Biochemist: This site mixes exposed hydrophobic side chains with charged ones, so a binder has to cover the greasy parts without stranding a charge. The target is ywlF, a putative bacterial sugar phosphate isomerase, and the binder is a helical, 73-residue minibinder.

Target sequence: MAGKVVIGSDHGGFALKEFAIKLLKDMGYDVEDAGPEAAVSCDYPVYAAKVAQLVSDEKLGILICGTGLGMSMAANKHKGIRAAMCTNEYMAKMARAHNNANILCLGERVIGPGLAEEIIRAFMTTDFEGDRHLRRINLFDQL

Starting binder: GKSVYERMKYMGEYPVSIIAVYIRTEDALKKGDMTEDEIRERIKKYAKNMELSPKEKKMAEELAEATIKEFNQ

The two are predicted to dock like this:
């Protein structure tokens, strides 16, 4: 078992969420699908909240909407959440390594499935580096 | 060998909305908890909800039919 991950989307990120779930399962993750179950119009902050509540030290989160921006803004309203909207592999690596991001946000209208795979792999397999980065994170985690 | 899914992913020929059709159709067929007509209806609802273009809807329906046919061989 590679680890645990919870994933959610709105209708605009539904197809990429389905792709990501299969990818993560193929990578050996225990995937919790926070929904939605069907591609129906829905309110992205609802799923941001569901994923935010399920994220823990042992379970990373992924949130997908049309651009990833709304999901990141909504998720970051929740205490202890460090959501990072990423459009490339380097952002995903640095979000983990330097910012200890615990939720990855993606835009289905921004990236294709090939790039999404590289971003997800980088996010899920990169450890937080700690050290000077921890101090900086503590300055805003308390807000 | 390479699965239909792997070729679709690496060839870059399909938008993710269409790749999801293959994933959902294959999963339903493997689980065996839906009839083929229920799978077709599920794909039609998906195409409507995702507001697929006429071209994308045709691709989705054709892909679902091909997946069903291949599974039954």
């Amino acid at each position: 078992m590679a680890g645990k991950v919870v994933i959610g989307s709105d209708h605009g990120g539904f197809a990429l969420k389905e792709f990501a779930i299969k990818l993560l399962k193929d990578m050996g993750y225990d995937v919790e699908d926070a929904g939605p179950e069907a591609a129906v119009s829905c309110d992205y902050p609802v799923y941001a909240a569901k994923v935010a509540q399920l994220v823990s030290d042992e379970k990373l989160g992924i949130l997908i909407c049309g651009t990833g921006l709304g999901m990141s803004m909504a998720a970051n309203k929740h205490k202890g959440i460090r959501a990072a909207m990423c459009t490339n592999e380097y952002m995903a690596k640095m979000a983990r390594a330097h910012n200890n991001a615990n939720i990855l946000c993606l835009g289905e209208r921004v990236i294709g499935p090939g790039l999404a795979e590289e971003i997800i792999r980088a996010f899920m397999t990169t450890d937080f580096e700690g050290d000077r980065h921890l101090r900086r994170i503590n300055l805003f985690d308390q807000l | 060998g390479k699965s239909v899914y792997e070729r679709m992913k690496y060839m870059g020929e399909y938008p993710v909305s269409i790749i999801a059709v293959y994933i959902r159709t294959e999963d339903a067929l493997k689980k065996g908890d839906m009839t083929e007509d229920e799978i077709r209806e599920r794909i039609k609802k998906y195409a409507k909800n995702m507001e697929l273009s006429p071209k994308e809807k045709k691709m989705a329906e054709e892909l679902a039919e091909a997946t069903i046919k291949e599974f039954n061989q």

Structural biologist: All structures and binding effects here are computed, not measured, and may be mistaken. Initially, the binder's second helix lays V16, I19, A20 and I23 across a target patch that includes A15, L16, F19 and P113. The first and third helices flank it.

Biochemist: Assess whether K9F with Y46H damages binding.

Structural biologist: It does; predicted binding suffers. K9, on the binder's first helix, forms a salt bridge with target E117, and Y46, on the third, rests against target F14 and A39. The variant has no reliable pose. Phenylalanine cannot pair with a carboxylate, and histidine is smaller and more polar than tyrosine, so either could be responsible.

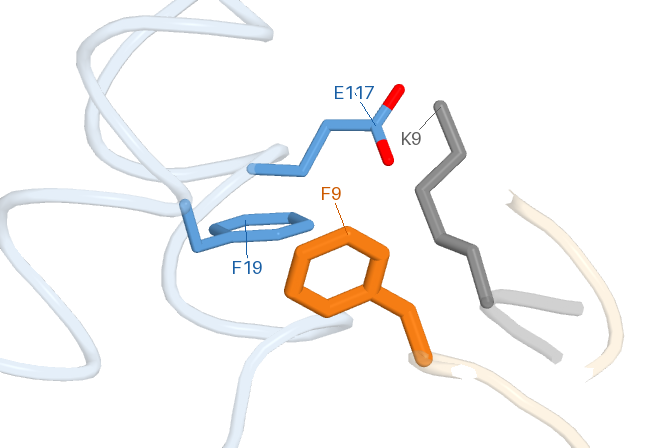
K9F near target F19 and E117, with the old side chain gray, the new one orange and target residues blue. Throughout, dashed lines are the polar contacts of just the one model drawn; a bond that most other predictions lack is treated as absent in the text.

Biochemist: Should N49F be considered a gain-of-binding variant?

Structural biologist: No, predicted binding is neutral. N49, on the third helix, touches target A39 and hydrogen-bonds to its backbone. Phenylalanine gives up that bond to lie against target H11, A39 and V40, while binder M50 loses touch with A39. The gains and losses seem to cancel.

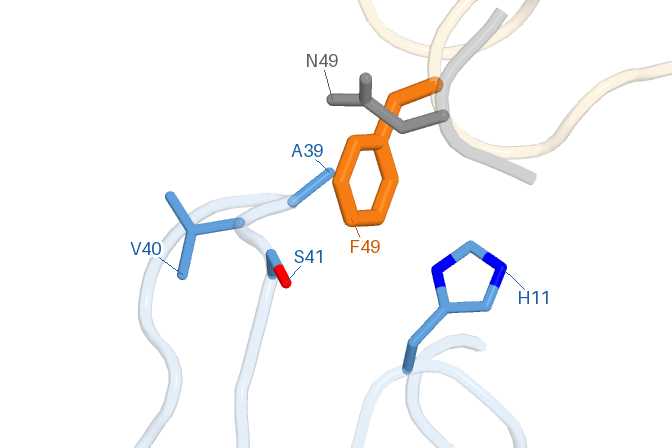
N49F beside target H11, A39 and V40.

Biochemist: Compared with the current lead, does Y46I improve binding?

Structural biologist: No, predicted binding declines, and no dependable pose emerges. A shorter, branched isoleucine probably cannot replace the flat ring against target F14 and A39. The starting design stays.

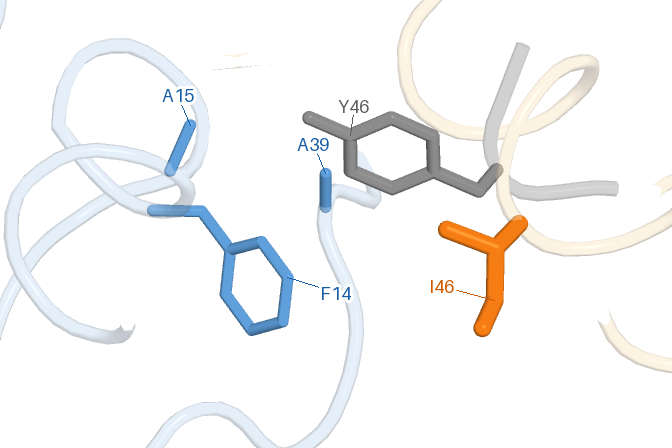
Y46I with target F14, A15 and A39.

Biochemist: Does D27R reduce the binder's hold on the target?

Structural biologist: No, the predicted hold becomes much firmer. D27, on the second helix, has no lasting target contact, whereas arginine forms a salt bridge with target E18. Binder A20 and I23 also come to rest against E18. A long, positive side chain plausibly suits that acidic neighbor far better than a short, negative one. This becomes the current lead.

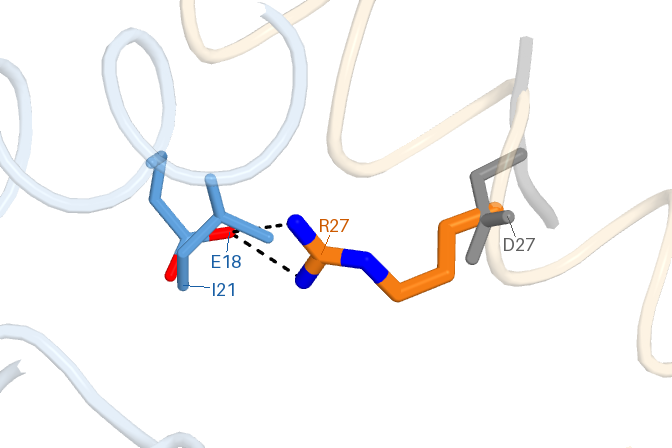
D27R near target E18 and I21.

Biochemist: Rate K69E: helps, hurts or neutral?

Structural biologist: Neutral, in the prediction. Neither lysine nor glutamate engages the target from this spot on the fourth helix, which may be why reversing the charge matters little. It is not kept.

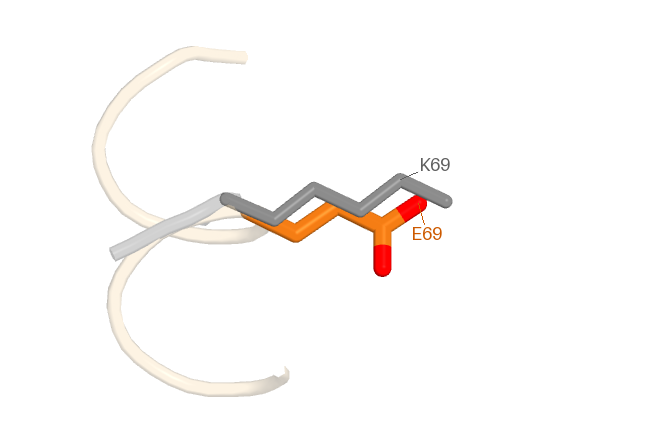
K69E, with no target residue close enough to draw.

Biochemist: Do Y22L and R24A together damage binding?

Structural biologist: They do; predicted binding suffers badly, and the pose becomes uncertain. Both sit on the second helix. Binder Y22 only grazes target K22, but R24 leans on target F14 and E18 and forms a salt bridge with the latter. Alanine would leave that surface uncovered, though the loss of the tyrosine may contribute too.

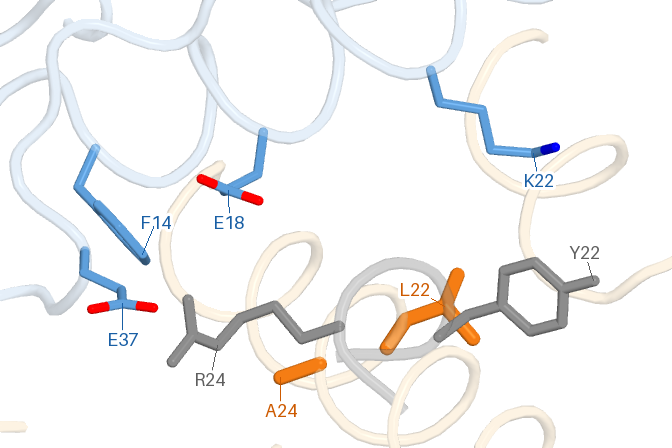
R24A and Y22L with target F14, E18, K22 and E37.

Biochemist: Is P54E a gain-of-binding variant?

Structural biologist: No, computed binding is about the same. Neither residue makes a persistent target contact from this position on the fourth helix. Binder A20 loses its contact with target E18, apparently at little cost. Proline stays.

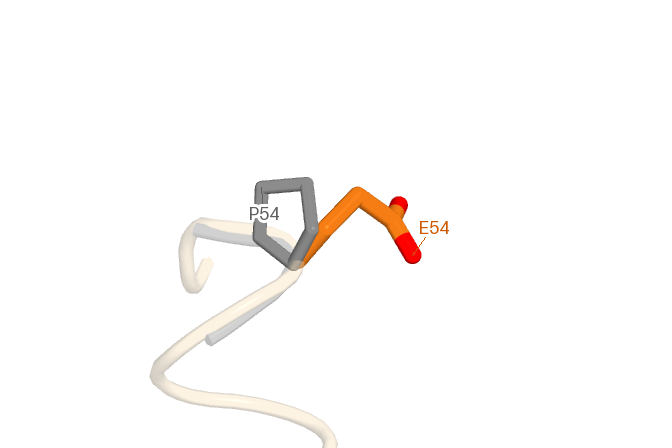
P54E, with no target residue near enough to show.

Biochemist: Does A20V bind better than the current lead?

Structural biologist: No, predicted binding falls sharply. Valine meets target A15 and E18 just as alanine does, in the middle of the second helix, and binder I19 picks up target F19. However, binder I23 and R24 no longer nestle against E18, and Y46 loses target A39. I infer that the extra bulk props the surfaces apart where they need to fit closely.

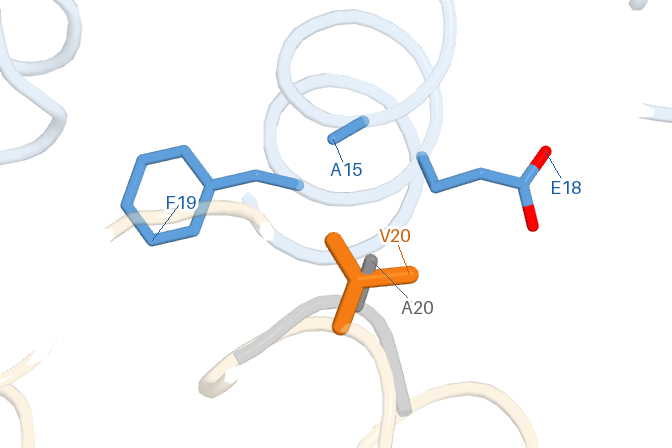
A20V facing target A15, E18 and F19.

Biochemist: Does R24L with K69E weaken the hold?

Structural biologist: No, the predicted hold becomes firmer, and both changes enter the current lead. Leucine keeps arginine's contacts with target F14 and E18 but gives up the salt bridge, and binder A20 slips off E18. Position 69 still contacts nothing, and K69E alone is neutral, so R24L is the likely cause. With binder R27 already pairing with E18, a hydrophobic neighbor for F14 may be worth more than another positive charge.

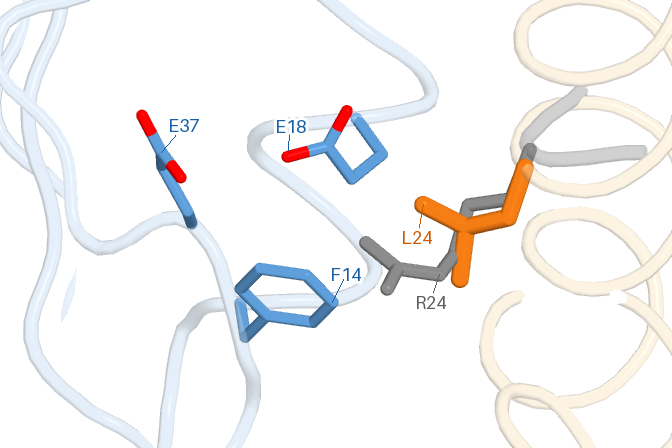
R24L beside target F14, E18 and E37.

Biochemist: How would you rate V4L?

Structural biologist: It is predicted to help, and is carried forward. Neither valine nor leucine has a stable target contact at this first-helix position, so the contacts don't explain the gain. Leucine generally favors helices more than valine does and might steady this one, but that is conjecture.

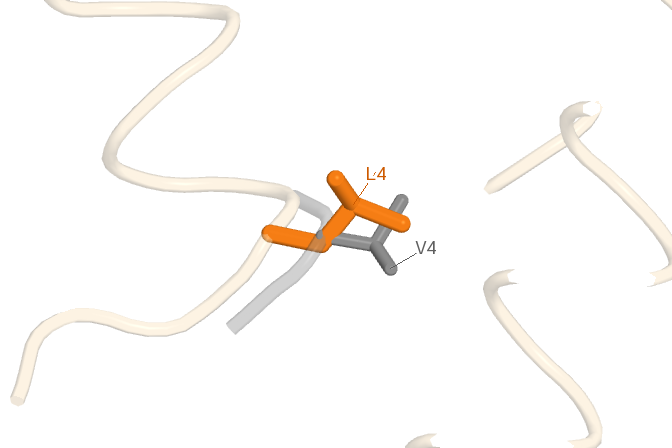
V4L, with no target residue in drawing range.

Biochemist: Assess whether R27M with Y46E damages binding.

Structural biologist: It does; predicted binding suffers severely, and the pose shifts. Methionine merely brushes target E18, where arginine has a salt bridge. Glutamate at 46 abandons target F14, instead touching A38 and hydrogen-bonding to the backbone of A39. Binder I23 also loses E18, and M50 loses A39. A charge pair and an aromatic contact vanish together, so I can't divide the blame.

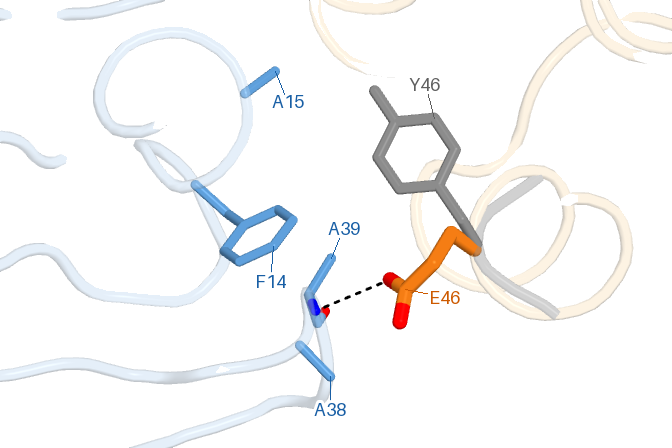
Y46E with target F14, A15, A38 and A39.

Biochemist: Should Y5E with Y46F count as a gain-of-binding variant?

Structural biologist: No, it loses a great deal of predicted binding. Y5, on the first helix, lies against target K22, a contact glutamate fails to keep despite its complementary charge. Phenylalanine at 46 retains target F14 and adds A39. Elsewhere, binder K9 loses its salt bridge to target E117, and I23 loses E18. That points toward Y5E, although this pair cannot settle it.

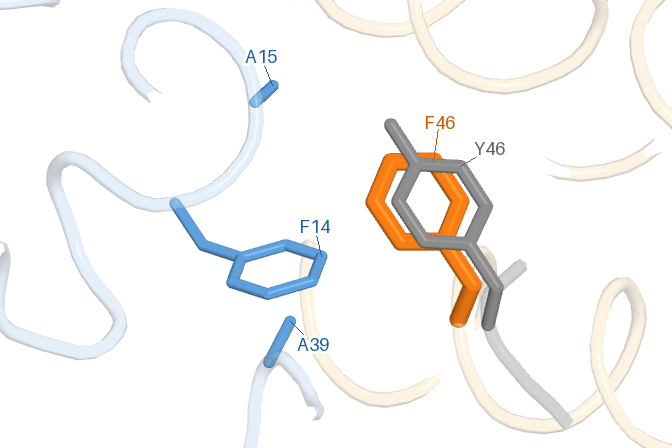
Y46F near target F14, A15 and A39.

Biochemist: Against the current lead, does Y5Q alone improve binding?

Structural biologist: No, predicted binding declines steeply. Glutamine also lets go of target K22, and no other contact is reported lost. Since both charged and neutral replacements drop that contact, the tyrosine ring probably supplies a broad surface for the lysine's hydrocarbon chain. Y5 stays.

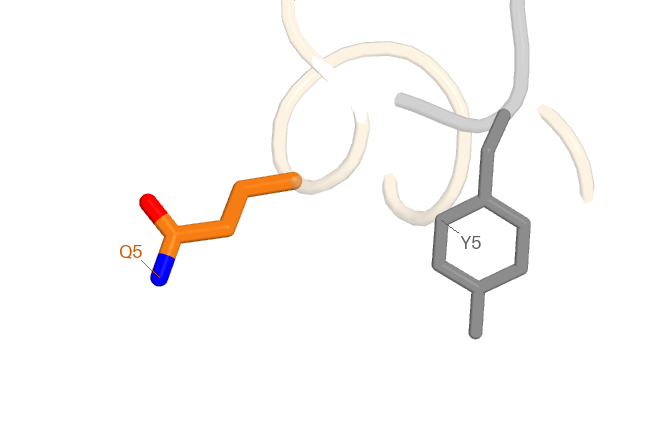
Y5Q, with the old binder overlaid on the new pose and no target residue close enough to draw.

Biochemist: Do K9R and E26W together reduce the hold?

Structural biologist: No, the modelled hold is firmer, and both join the current lead. Arginine preserves the salt bridge to target E117 and also lies against target F19. On the second helix, E26 gives up a salt bridge with target K22, and tryptophan finds no regular contact in return. The contacts suggest K9R, but this variant doesn't separate the two.

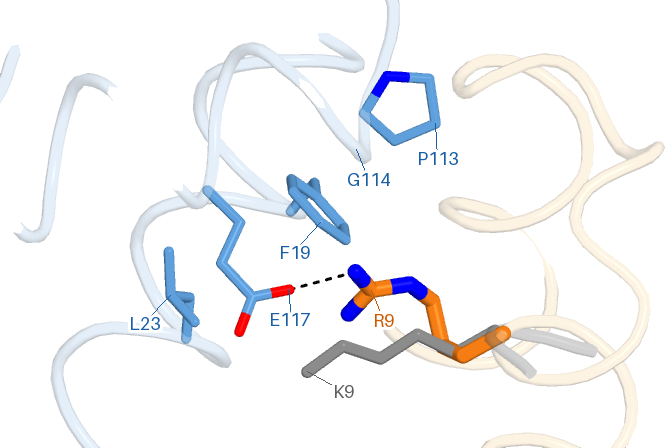
K9R among target F19, L23, P113, G114 and E117.

Biochemist: Rate the reversal R9K, with W26 left in place.

Structural biologist: It hurts predicted binding. Lysine still pairs with target E117 but loses F19. This isolates a benefit from arginine, whose longer reach and flat guanidinium group probably let it serve both neighbors. R9 is retained, and the value of W26 remains unclear.

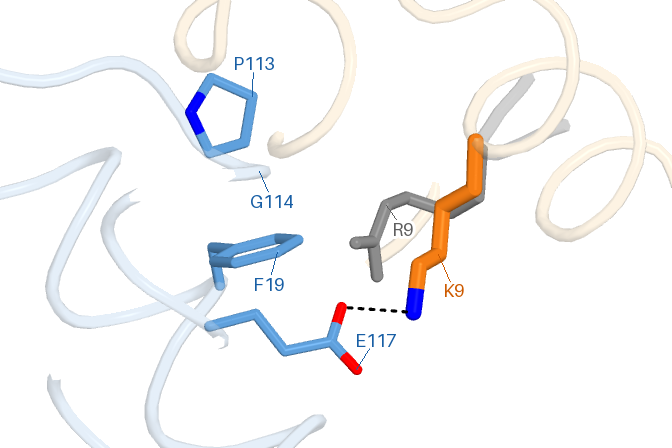
R9K near target F19, P113 and E117.

Biochemist: Does A64V damage binding?

Structural biologist: It doesn't; predicted binding is stable. Neither residue engages the target from the fourth helix, and the added bulk seems tolerated here, unlike at binder position 20. Without a gain, alanine stays.

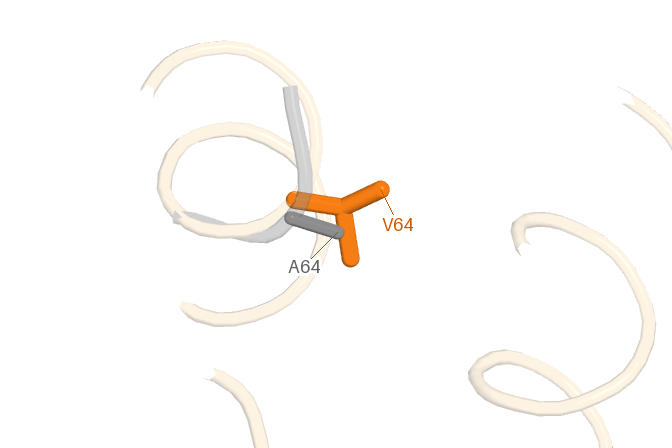
A64V, with no target residue nearby to show.

Biochemist: Would you call L63I a gain-of-binding variant?

Structural biologist: No, it is predicted to be neutral. This exchanges similar hydrophobic side chains on the fourth helix, with no sustained target contact before or after. It isn't adopted.

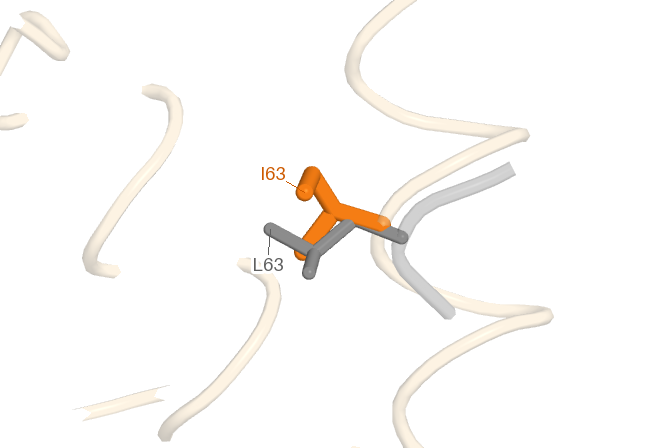
L63I, with no target residue close enough to include.

Biochemist: Compared with the current lead, does M50L improve binding?

Structural biologist: No, predicted binding is on a par. Methionine and leucine both reach target A39 from the third helix, suggesting that either nonpolar side chain can cover this small loop residue. Methionine stays.

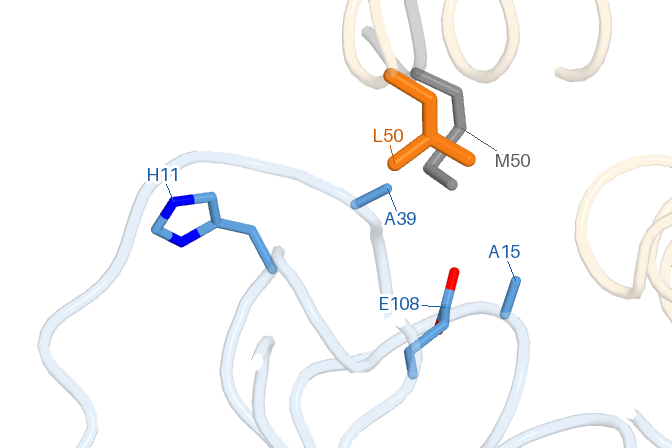
M50L with target H11, A15, A39 and E108.

Biochemist: Which design comes out best overall?

Structural biologist: The one carrying V4L, K9R, R24L, E26W, D27R and K69E. It is predicted to bind far better than the start, and its modelled interface is confident.

Final binder: GKSLYERMRYMGEYPVSIIAVYILTWRALKKGDMTEDEIRERIKKYAKNMELSPKEKKMAEELAEATIEEFNQ

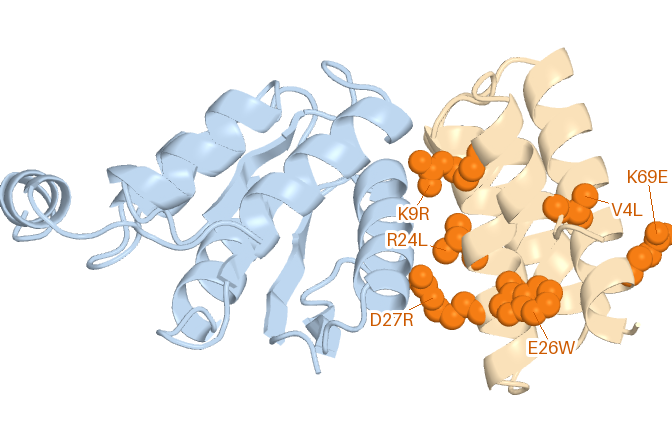
The final complex, with the target pale blue, the binder pale orange and side chains that differ from the start as orange spheres.

Biochemist: So what does this target want from a binder?

Structural biologist: The predictions favor a close-fitting hydrophobic center with arginines at its edges. Binder V16, I19 and I23 cover the patch around target F19, though their roles rest on contacts alone. Position 20 favors little alanine against target A15, and position 24 suits leucine against target F14. R27 pairs with target E18, while R9 pairs with E117 and also covers F19.

On the flanks, the predictions favor binder Y5 against target K22 and Y46 against F14, although phenylalanine at 46 is never assessed alone. Binder positions 49 and 50, by the target's A39 loop, accept some substitution. Leucine at 4 helps for reasons the contacts don't reveal, and the single changes on the fourth helix make little difference.

The things to avoid, by these predictions, are extra bulk at 20, an acid at 27, a polar replacement for the ring at 5 and a branched aliphatic side chain in place of the ring at 46.